Interviewer: The target is a bacterial putative 2'-deoxynucleoside 5'-phosphate N-hydrolase 1.

Target sequence: MNKKVYFAGSIRGGRVDAALYQRIIEYIKKTDDVLTEHIGDLSLSVLEQGRDKDALIYEQDTAWLRECDVLIAECTCPSLGVGYELAYAEKYEKPCHIFYDKNKAELSAMLTGDSYFNIHPYEKEEDIYPILDSILK

Starting minibinder: GLSPEEQENARRKEEVQRRAIEAIPVINRFPASAKRAGAYTPEQEEYAALYERALSLNGRILRKPSPELFDQLNATLDQMAAIV

Backbone model:
């Protein structure tokens, strides 16, 4: 039935990006499971004095990366965490699909130069969804 | 405000997360070279498998908690404690 999707996005990129991520996640959830659907809530528990929780966040996120069938990243807002997650997913031979708004951002050569990654520049949010359909078919 | 059920779930999440955090120094003491080579001892293999199960259960709790999931996670953590 469902693919297990690891959705990756910048949790420090601001509220506009969070709204986009939520729309993408809800779209994916129509047909598949998103392991990271509440990624913001996990990060907010770090704000509750979670320096000792950094290790658990790392362990939980990497466990989800090992469990997932596919990583889908939105990389318009740069994130060290997303970059790490992509490298981790590649090590475990997980298919990785990277979306970014080509009018707002250029990706690091560490992503565009790695032929393992499937990179999808887009111009409008609406462009994302047909590509997701192809990925998740 | 949070319902009594939601308050209890939050309390139980904190408890199981604290217990899971206690396992991290244990797993980190396993030799990194043995981990890469797949050469853990039988006890290390059992502990590592239980730990992966514990993280899977915790991930399910983060998405949708239930008394059954909390019970399963606590039982898994109890099995891990019995090994060390």
């Amino acid at each position: 039935m469902n693919k297990k999707v690891y959705f990756a996005g910048s949790i420090r990129g601001g509220r506009v990006d969070a709204a986009l991520y939520q729309r993408i996640i809800e779209y994916i959830k129509k047909t598949d499971d998103v392991l990271t659907e509440h990624i913001g809530d996990l990060s907010l528990s770090v704000l509750e004095q979670g320096r000792d929780k950094d290790a658990l966040i790392y362990e939980q996120d990497t466990a989800w990366l090992r469990e997932c069938d596919v990583l889908i990243a939105e990389c318009t807002c740069p994130s060290l965490g997303v970059g790490y997650e992509l490298a981790y997913a590649e090590k475990y031979e997980k298919p990785c699909h990277i979306f970014y708004d080509k009018n707002k951002a250029e990706l690091s050569a560490m992503l565009t130069g790695d032929s393992y990654f499937n990179i999808h520049p887009y111009e409008k949010e609406e462009d994302i969804y047909p590509i997701l359909d192809s990925i998740l078919k | 405000g949070l319902s009594p059920e939601e308050q209890e779930n939050a309390r139980r999440k904190e408890e199981v997360q604290r217990r899971a955090i206690e396992a991290i120094p244990v797993i980190n003491r396993f030799p990194a070279s043995a981990k890469r080579a797949g050469a853990y001892t039988p006890e290390q293999e059992e502990y590592a498998a239980l730990y992966e199960r514990a993280l899977s259960l915790n991930g399910r709790i983060l998405r949708k908690p239930s008394p059954e999931l909390f019970d399963q996670l606590n039982a898994t953590l109890d099995q891990m404690a019995a090994i060390v």

Designer: All structures and outcomes here are computed rather than measured, with changes in binding inferred from how a predictive model rates each variant's interface.

Interviewer: What does N to H at position 58, in the binder's second helix, do?

Designer: The asparagine hydrogen bonds to target Q60. The mutation is expected to help, and this variant becomes the running best. Histidine keeps that bond and also rests against target L56, so its ring probably adds packing without sacrificing the polar contact.

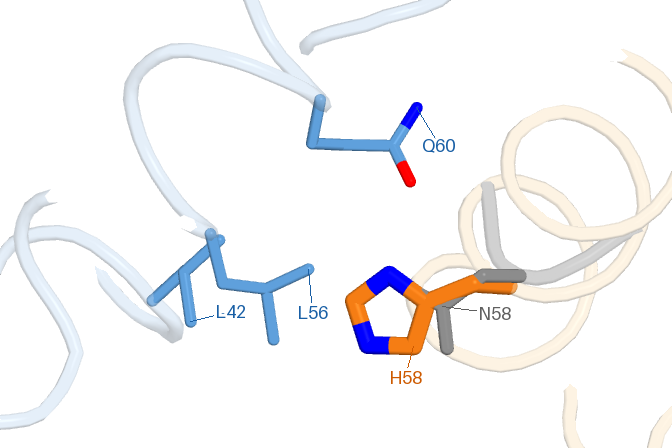
N to H at position 58, with the old side chain in gray, the new one in orange, and target L42, L56 and Q60 in blue. In every panel, a dashed line is a polar contact in that particular model; the description keeps to bonds found in a majority of the models.

Interviewer: What about G to Y at position 59, next door?

Designer: The glycine's backbone hydrogen bonds to target Q60. Tyrosine badly underperforms the running best in silico, and the binder has no reliable placement. My inference is that the helix approaches the target too closely here to admit a large ring, so glycine stays.

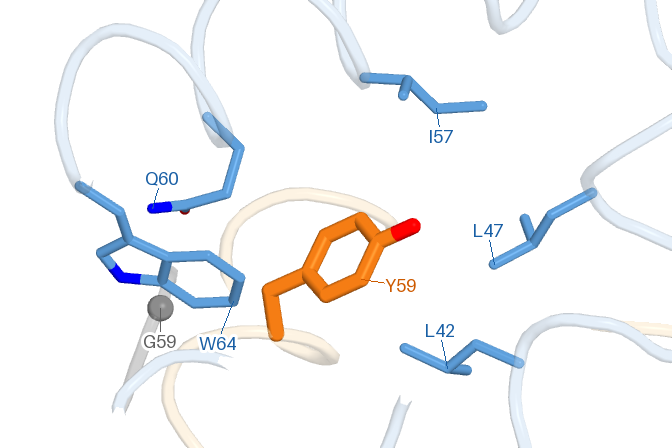
G to Y at position 59, with target L42, L47, I57, Q60 and W64.

Interviewer: And H to M at position 58?

Designer: Histidine touches target L56 and bonds to target Q60. Methionine is expected to hurt greatly, and the complex becomes too uncertain to read contacts from. A flexible, greasy chain may be a poor substitute for a compact ring that can hydrogen bond.

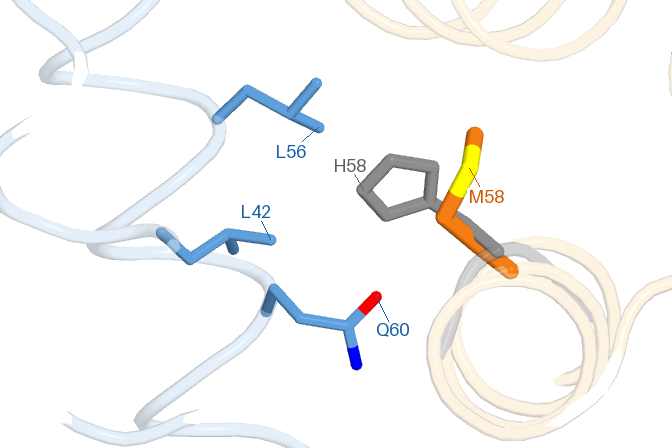
H to M at position 58, with target L42, L56 and Q60.

Interviewer: In the first helix, how does I to L at position 21 fare?

Designer: In the running best, isoleucine lies against target L56. The variant performs about equally in silico, so isoleucine is retained. Leucine touches target K53 as well as L56, and binder I24 also reaches target L56, but these added contacts bring no clear predicted benefit.

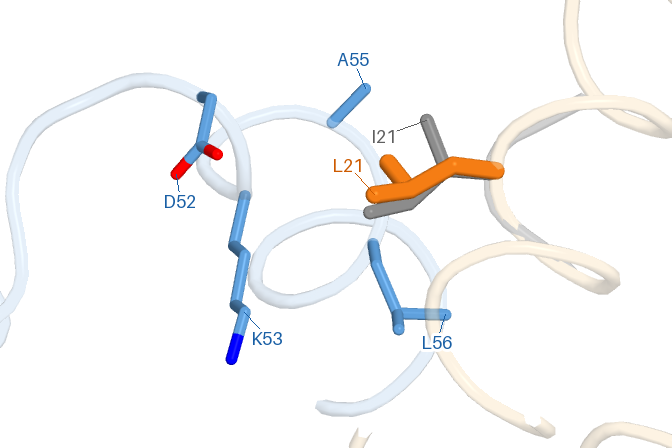
I to L at position 21, with target D52, K53, A55 and L56.

Interviewer: A turn further along, what happens with I to D at position 24?

Designer: This isoleucine sits against target A55 and E59. Aspartate is expected to hurt severely, leaving no trustworthy binding arrangement. It removes a hydrophobic surface and would put a negative charge near the target's glutamate, and either could contribute.

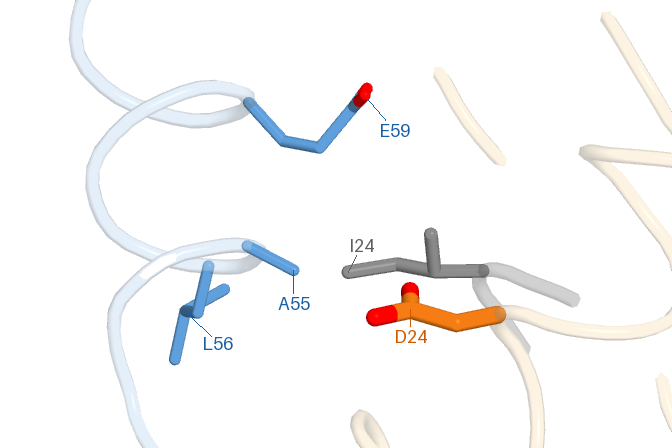
I to D at position 24, laid onto the earlier design's pose, with target A55, L56 and E59.

Interviewer: Back in the second helix, what about E to W at position 52?

Designer: The glutamate forms a salt bridge with target R66. This variant underperforms in silico. The binder adopts a different pose, with tryptophan against target L42, I57 and Q60 and hydrogen bonded to that glutamine. The lost charge pair may help set the original orientation, and the new contacts apparently do not compensate.

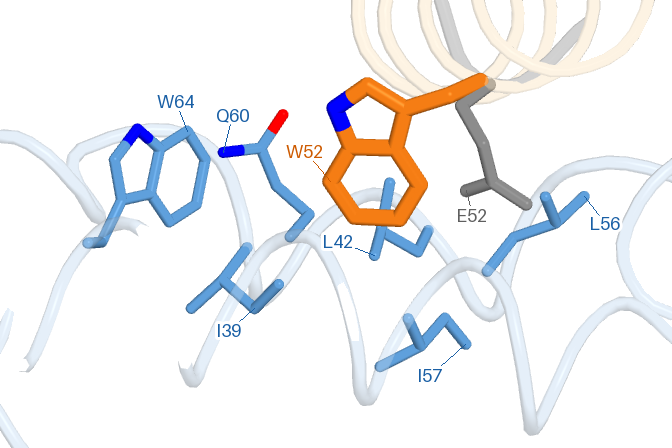
E to W at position 52, with the old binder laid onto the new pose and target residues including L42, I57 and Q60.

Interviewer: What is the prediction for Y to F at position 51?

Designer: Tyrosine both leans on target E59 and hydrogen bonds to it. The phenylalanine variant outperforms in silico and becomes the running best, carrying binder H58 with it. The ring contact survives without the bond. Perhaps the hydroxyl costs more to pull out of water than its bond repays, though the contacts alone do not explain the gain.

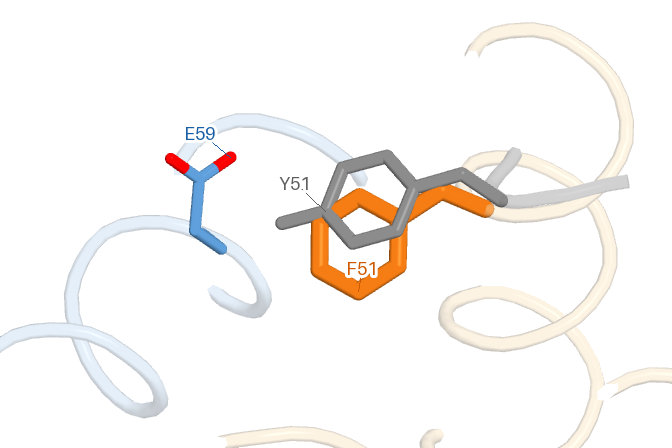
Y to F at position 51, with target E59.

Interviewer: How about I to V at position 24?

Designer: Isoleucine now spans target A55, L56 and E59. Shortening it is expected to hurt. Valine reaches only target A55, which suggests that hydrophobic character is not enough and the side chain needs the length to cover this patch.

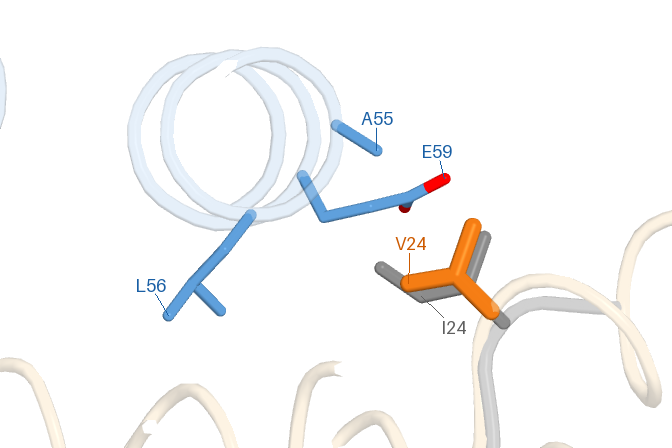
I to V at position 24, with target A55, L56 and E59.

Interviewer: And R to H at position 63, late in the second helix?

Designer: Arginine engages a target loop, touching L35 and E37, forming a salt bridge with E37 and making a backbone hydrogen bond with H38. In silico, histidine underperforms. It touches and hydrogen bonds to target E37 but loses the rest, probably because it is shorter and mostly uncharged.

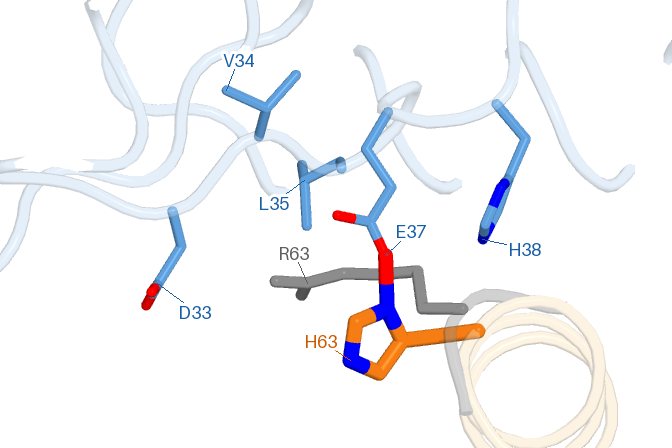
R to H at position 63, with target D33, V34, L35, E37 and H38.

Interviewer: What comes of P to R at position 31, in the first helix?

Designer: Proline makes no consistent contact with the target. This mutation is expected to help a great deal, and it joins H58 and F51 in the running best. Arginine forms a salt bridge with target E59, whose charge the neighboring hydrophobic side chains cannot balance. That pairing is the likely source of the gain, although removing proline could also affect the backbone.

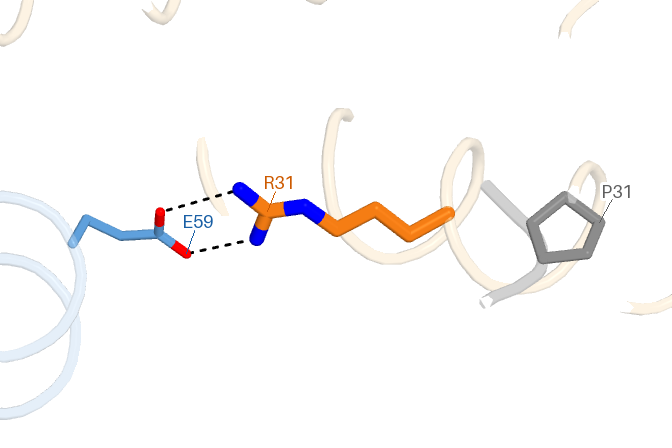
P to R at position 31, with target E59.

Interviewer: How does F to I at position 51 compare?

Designer: Phenylalanine's ring lies against target E59. Isoleucine underperforms the running best in silico. It has no lasting target contact, and binder R31 now sits near the similarly charged target R66. The ring may both supply packing and help keep the binder's arginine well placed.

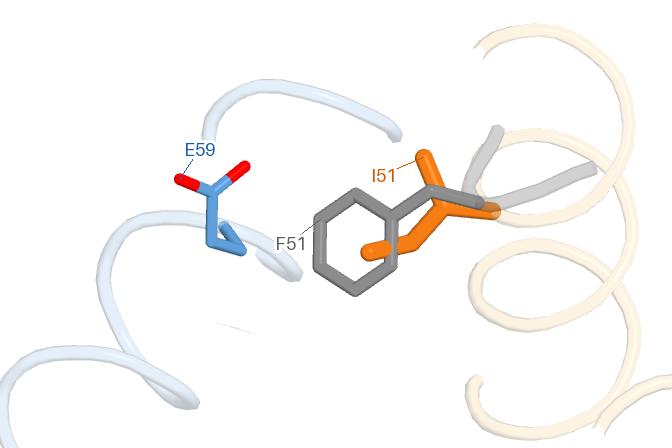
F to I at position 51, with target E59.

Interviewer: Take L to T at position 62, in the second helix.

Designer: Leucine rests on target W64, and the swap is expected to hurt. Threonine only grazes target H38 and W64. Being shorter and more polar, it probably covers the tryptophan's broad ring less well.

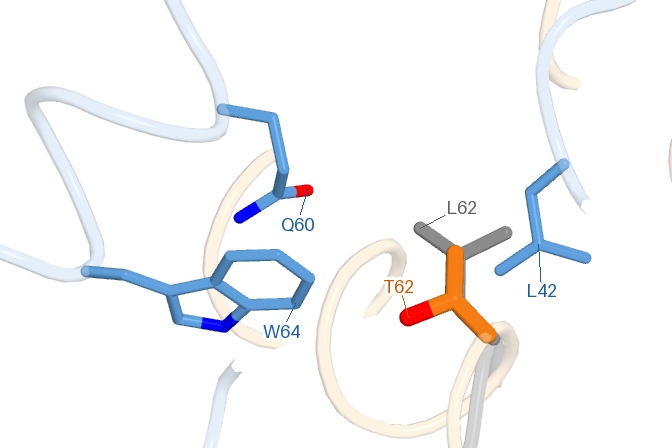
L to T at position 62, with target L42, Q60 and W64.

Interviewer: What about L to S at position 55, in the same helix?

Designer: This leucine nestles against target E59 and A63, with a backbone hydrogen bond to target Q60. Serine underperforms by a wide margin in silico, and no dependable pose emerges. A small polar side chain would plausibly leave a gap in the middle of the interface.

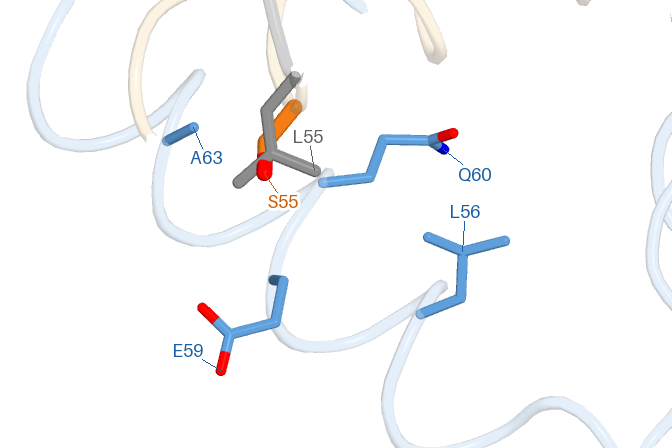
L to S at position 55, with target L56, E59, Q60 and A63.

Interviewer: What does H to F at position 58 do?

Designer: Histidine still combines packing against target L56 with a bond to target Q60. Phenylalanine is expected to hurt substantially. It keeps the packing but cannot make the bond, and binder E14, Q17 and I21 all lose their contacts with target K53. Together with the methionine result, this suggests that a hydrogen bonding side chain here helps seat the whole binder.

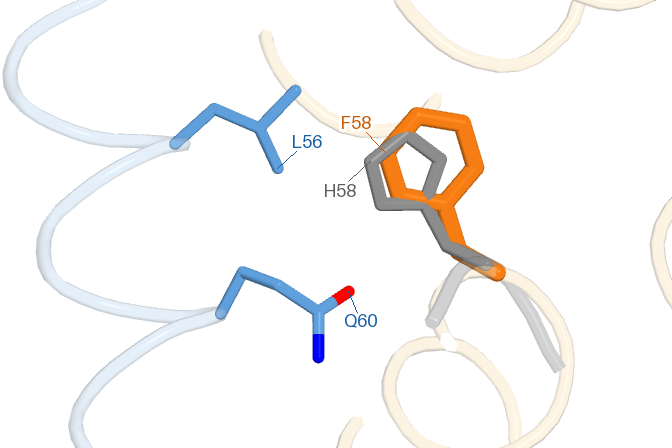
H to F at position 58, with target L56 and Q60.

Interviewer: And L to I at position 62?

Designer: Leucine's partner is target W64. The mutation is expected to make little difference, so leucine stays. Isoleucine keeps that contact. Given the threonine result, hydrophobic bulk seems to matter more here than where the chain branches.

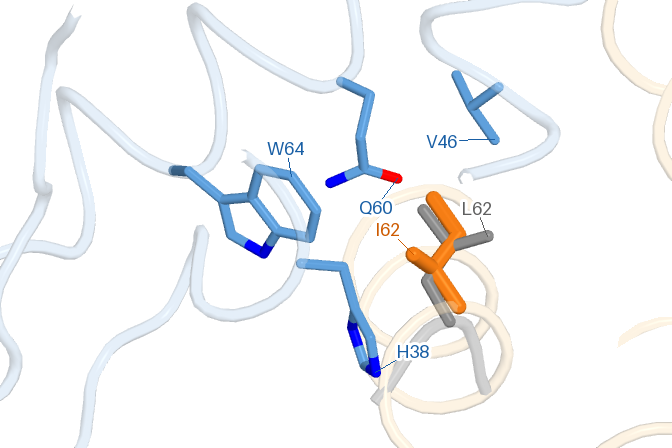
L to I at position 62, with target H38, V46, Q60 and W64.

Interviewer: How does R to L at position 31 turn out?

Designer: Arginine pairs with the charge of target E59. The variant underperforms sharply in silico. Leucine, like the original proline, finds no regular partner on the target. That points to the salt bridge, more than the removal of proline, as the reason for arginine's advantage.

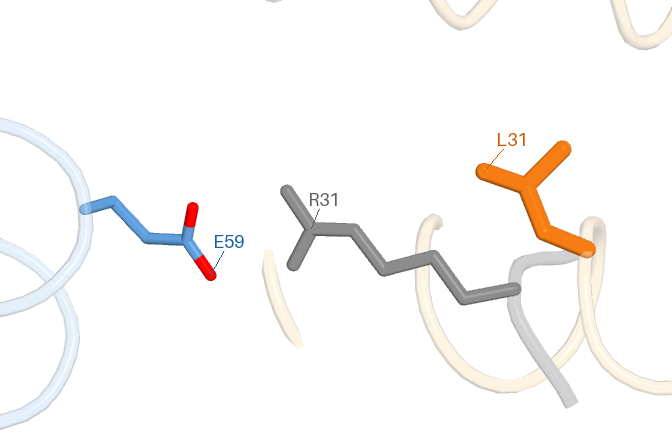
R to L at position 31, with target E59.

Interviewer: What happens with L to Q at position 55?

Designer: Leucine contacts target E59 and A63 and has its backbone bond to target Q60. Glutamine is expected to hurt greatly, with the binder's placement left uncertain. It is much nearer leucine's size than serine is, so the position appears to need nonpolar character and not just volume.

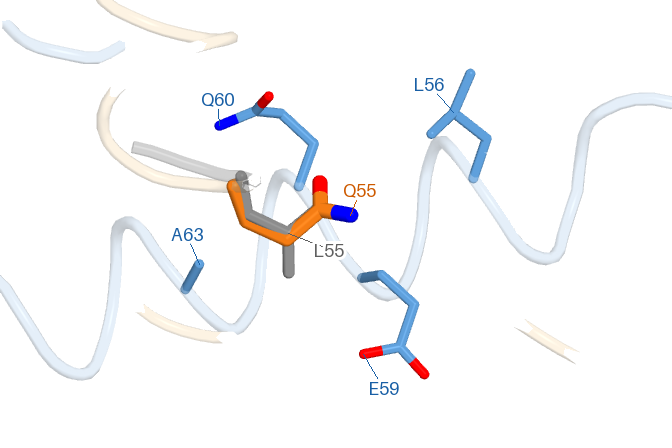
L to Q at position 55, with target L56, E59, Q60 and A63.

Interviewer: And E to Y at position 52?

Designer: Glutamate holds its salt bridge to target R66. Tyrosine underperforms in silico and merely brushes that arginine. Binder L55 also loses contact with target A63, as does binder R63 with target L35. As with tryptophan, trading the charge for a bulky ring seems to disturb the fit beyond the mutated site.

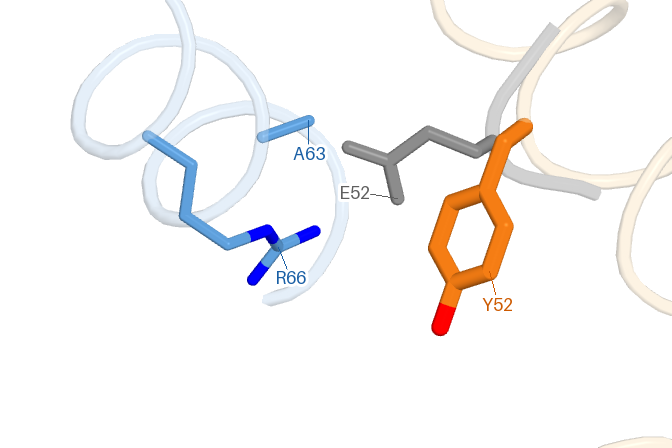
E to Y at position 52, with target A63 and R66.

Interviewer: Which variant ranks highest overall?

Designer: It is the one combining N to H at position 58, Y to F at position 51 and P to R at position 31. It far outperforms the starting design in silico, and its interface is predicted with confidence.

Its sequence: GLSPEEQENARRKEEVQRRAIEAIPVINRFRASAKRAGAYTPEQEEYAALFERALSLHGRILRKPSPELFDQLNATLDQMAAIV

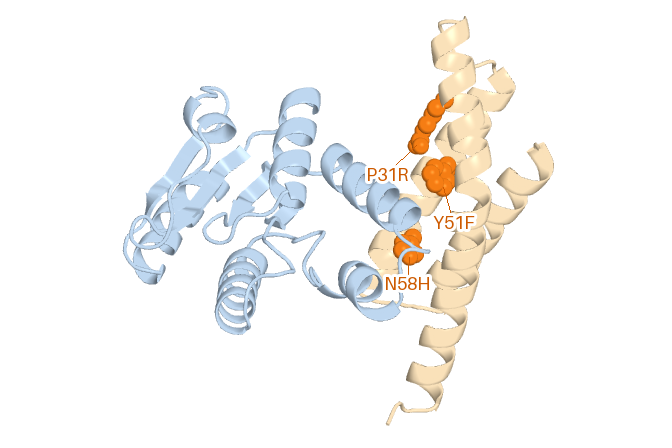
The whole final complex, with the target in pale blue, the binder in pale orange and the side chains that differ from the start as orange spheres.

Interviewer: What does this target want from a binder?

Designer: The predictions favor hydrophobic side chains along the target's helical stretch from A55 to W64. On the binder, that means leucine at 55, isoleucine's reach at 24 and phenylalanine's ring at 51, while either leucine or isoleucine serves at 21 and 62. Facing target Q60, they favor histidine at 58, which both packs and hydrogen bonds, and glycine at 59, where space appears tight.

Around that center, they favor complementary charges: binder R31 with target E59, binder E52 with target R66, and binder R63 with target D33 and E37. Binder E14 and Q17 add a salt bridge and a hydrogen bond to target K53, though no variant tests them directly.

The changes they advise against are polar or charged replacements at binder positions 24, 55 and 62, shorter side chains at 24 and 51, a bulky ring at 59, a side chain at 58 that drops the hydrogen bond, and giving up the salt bridges at 31, 52 or 63.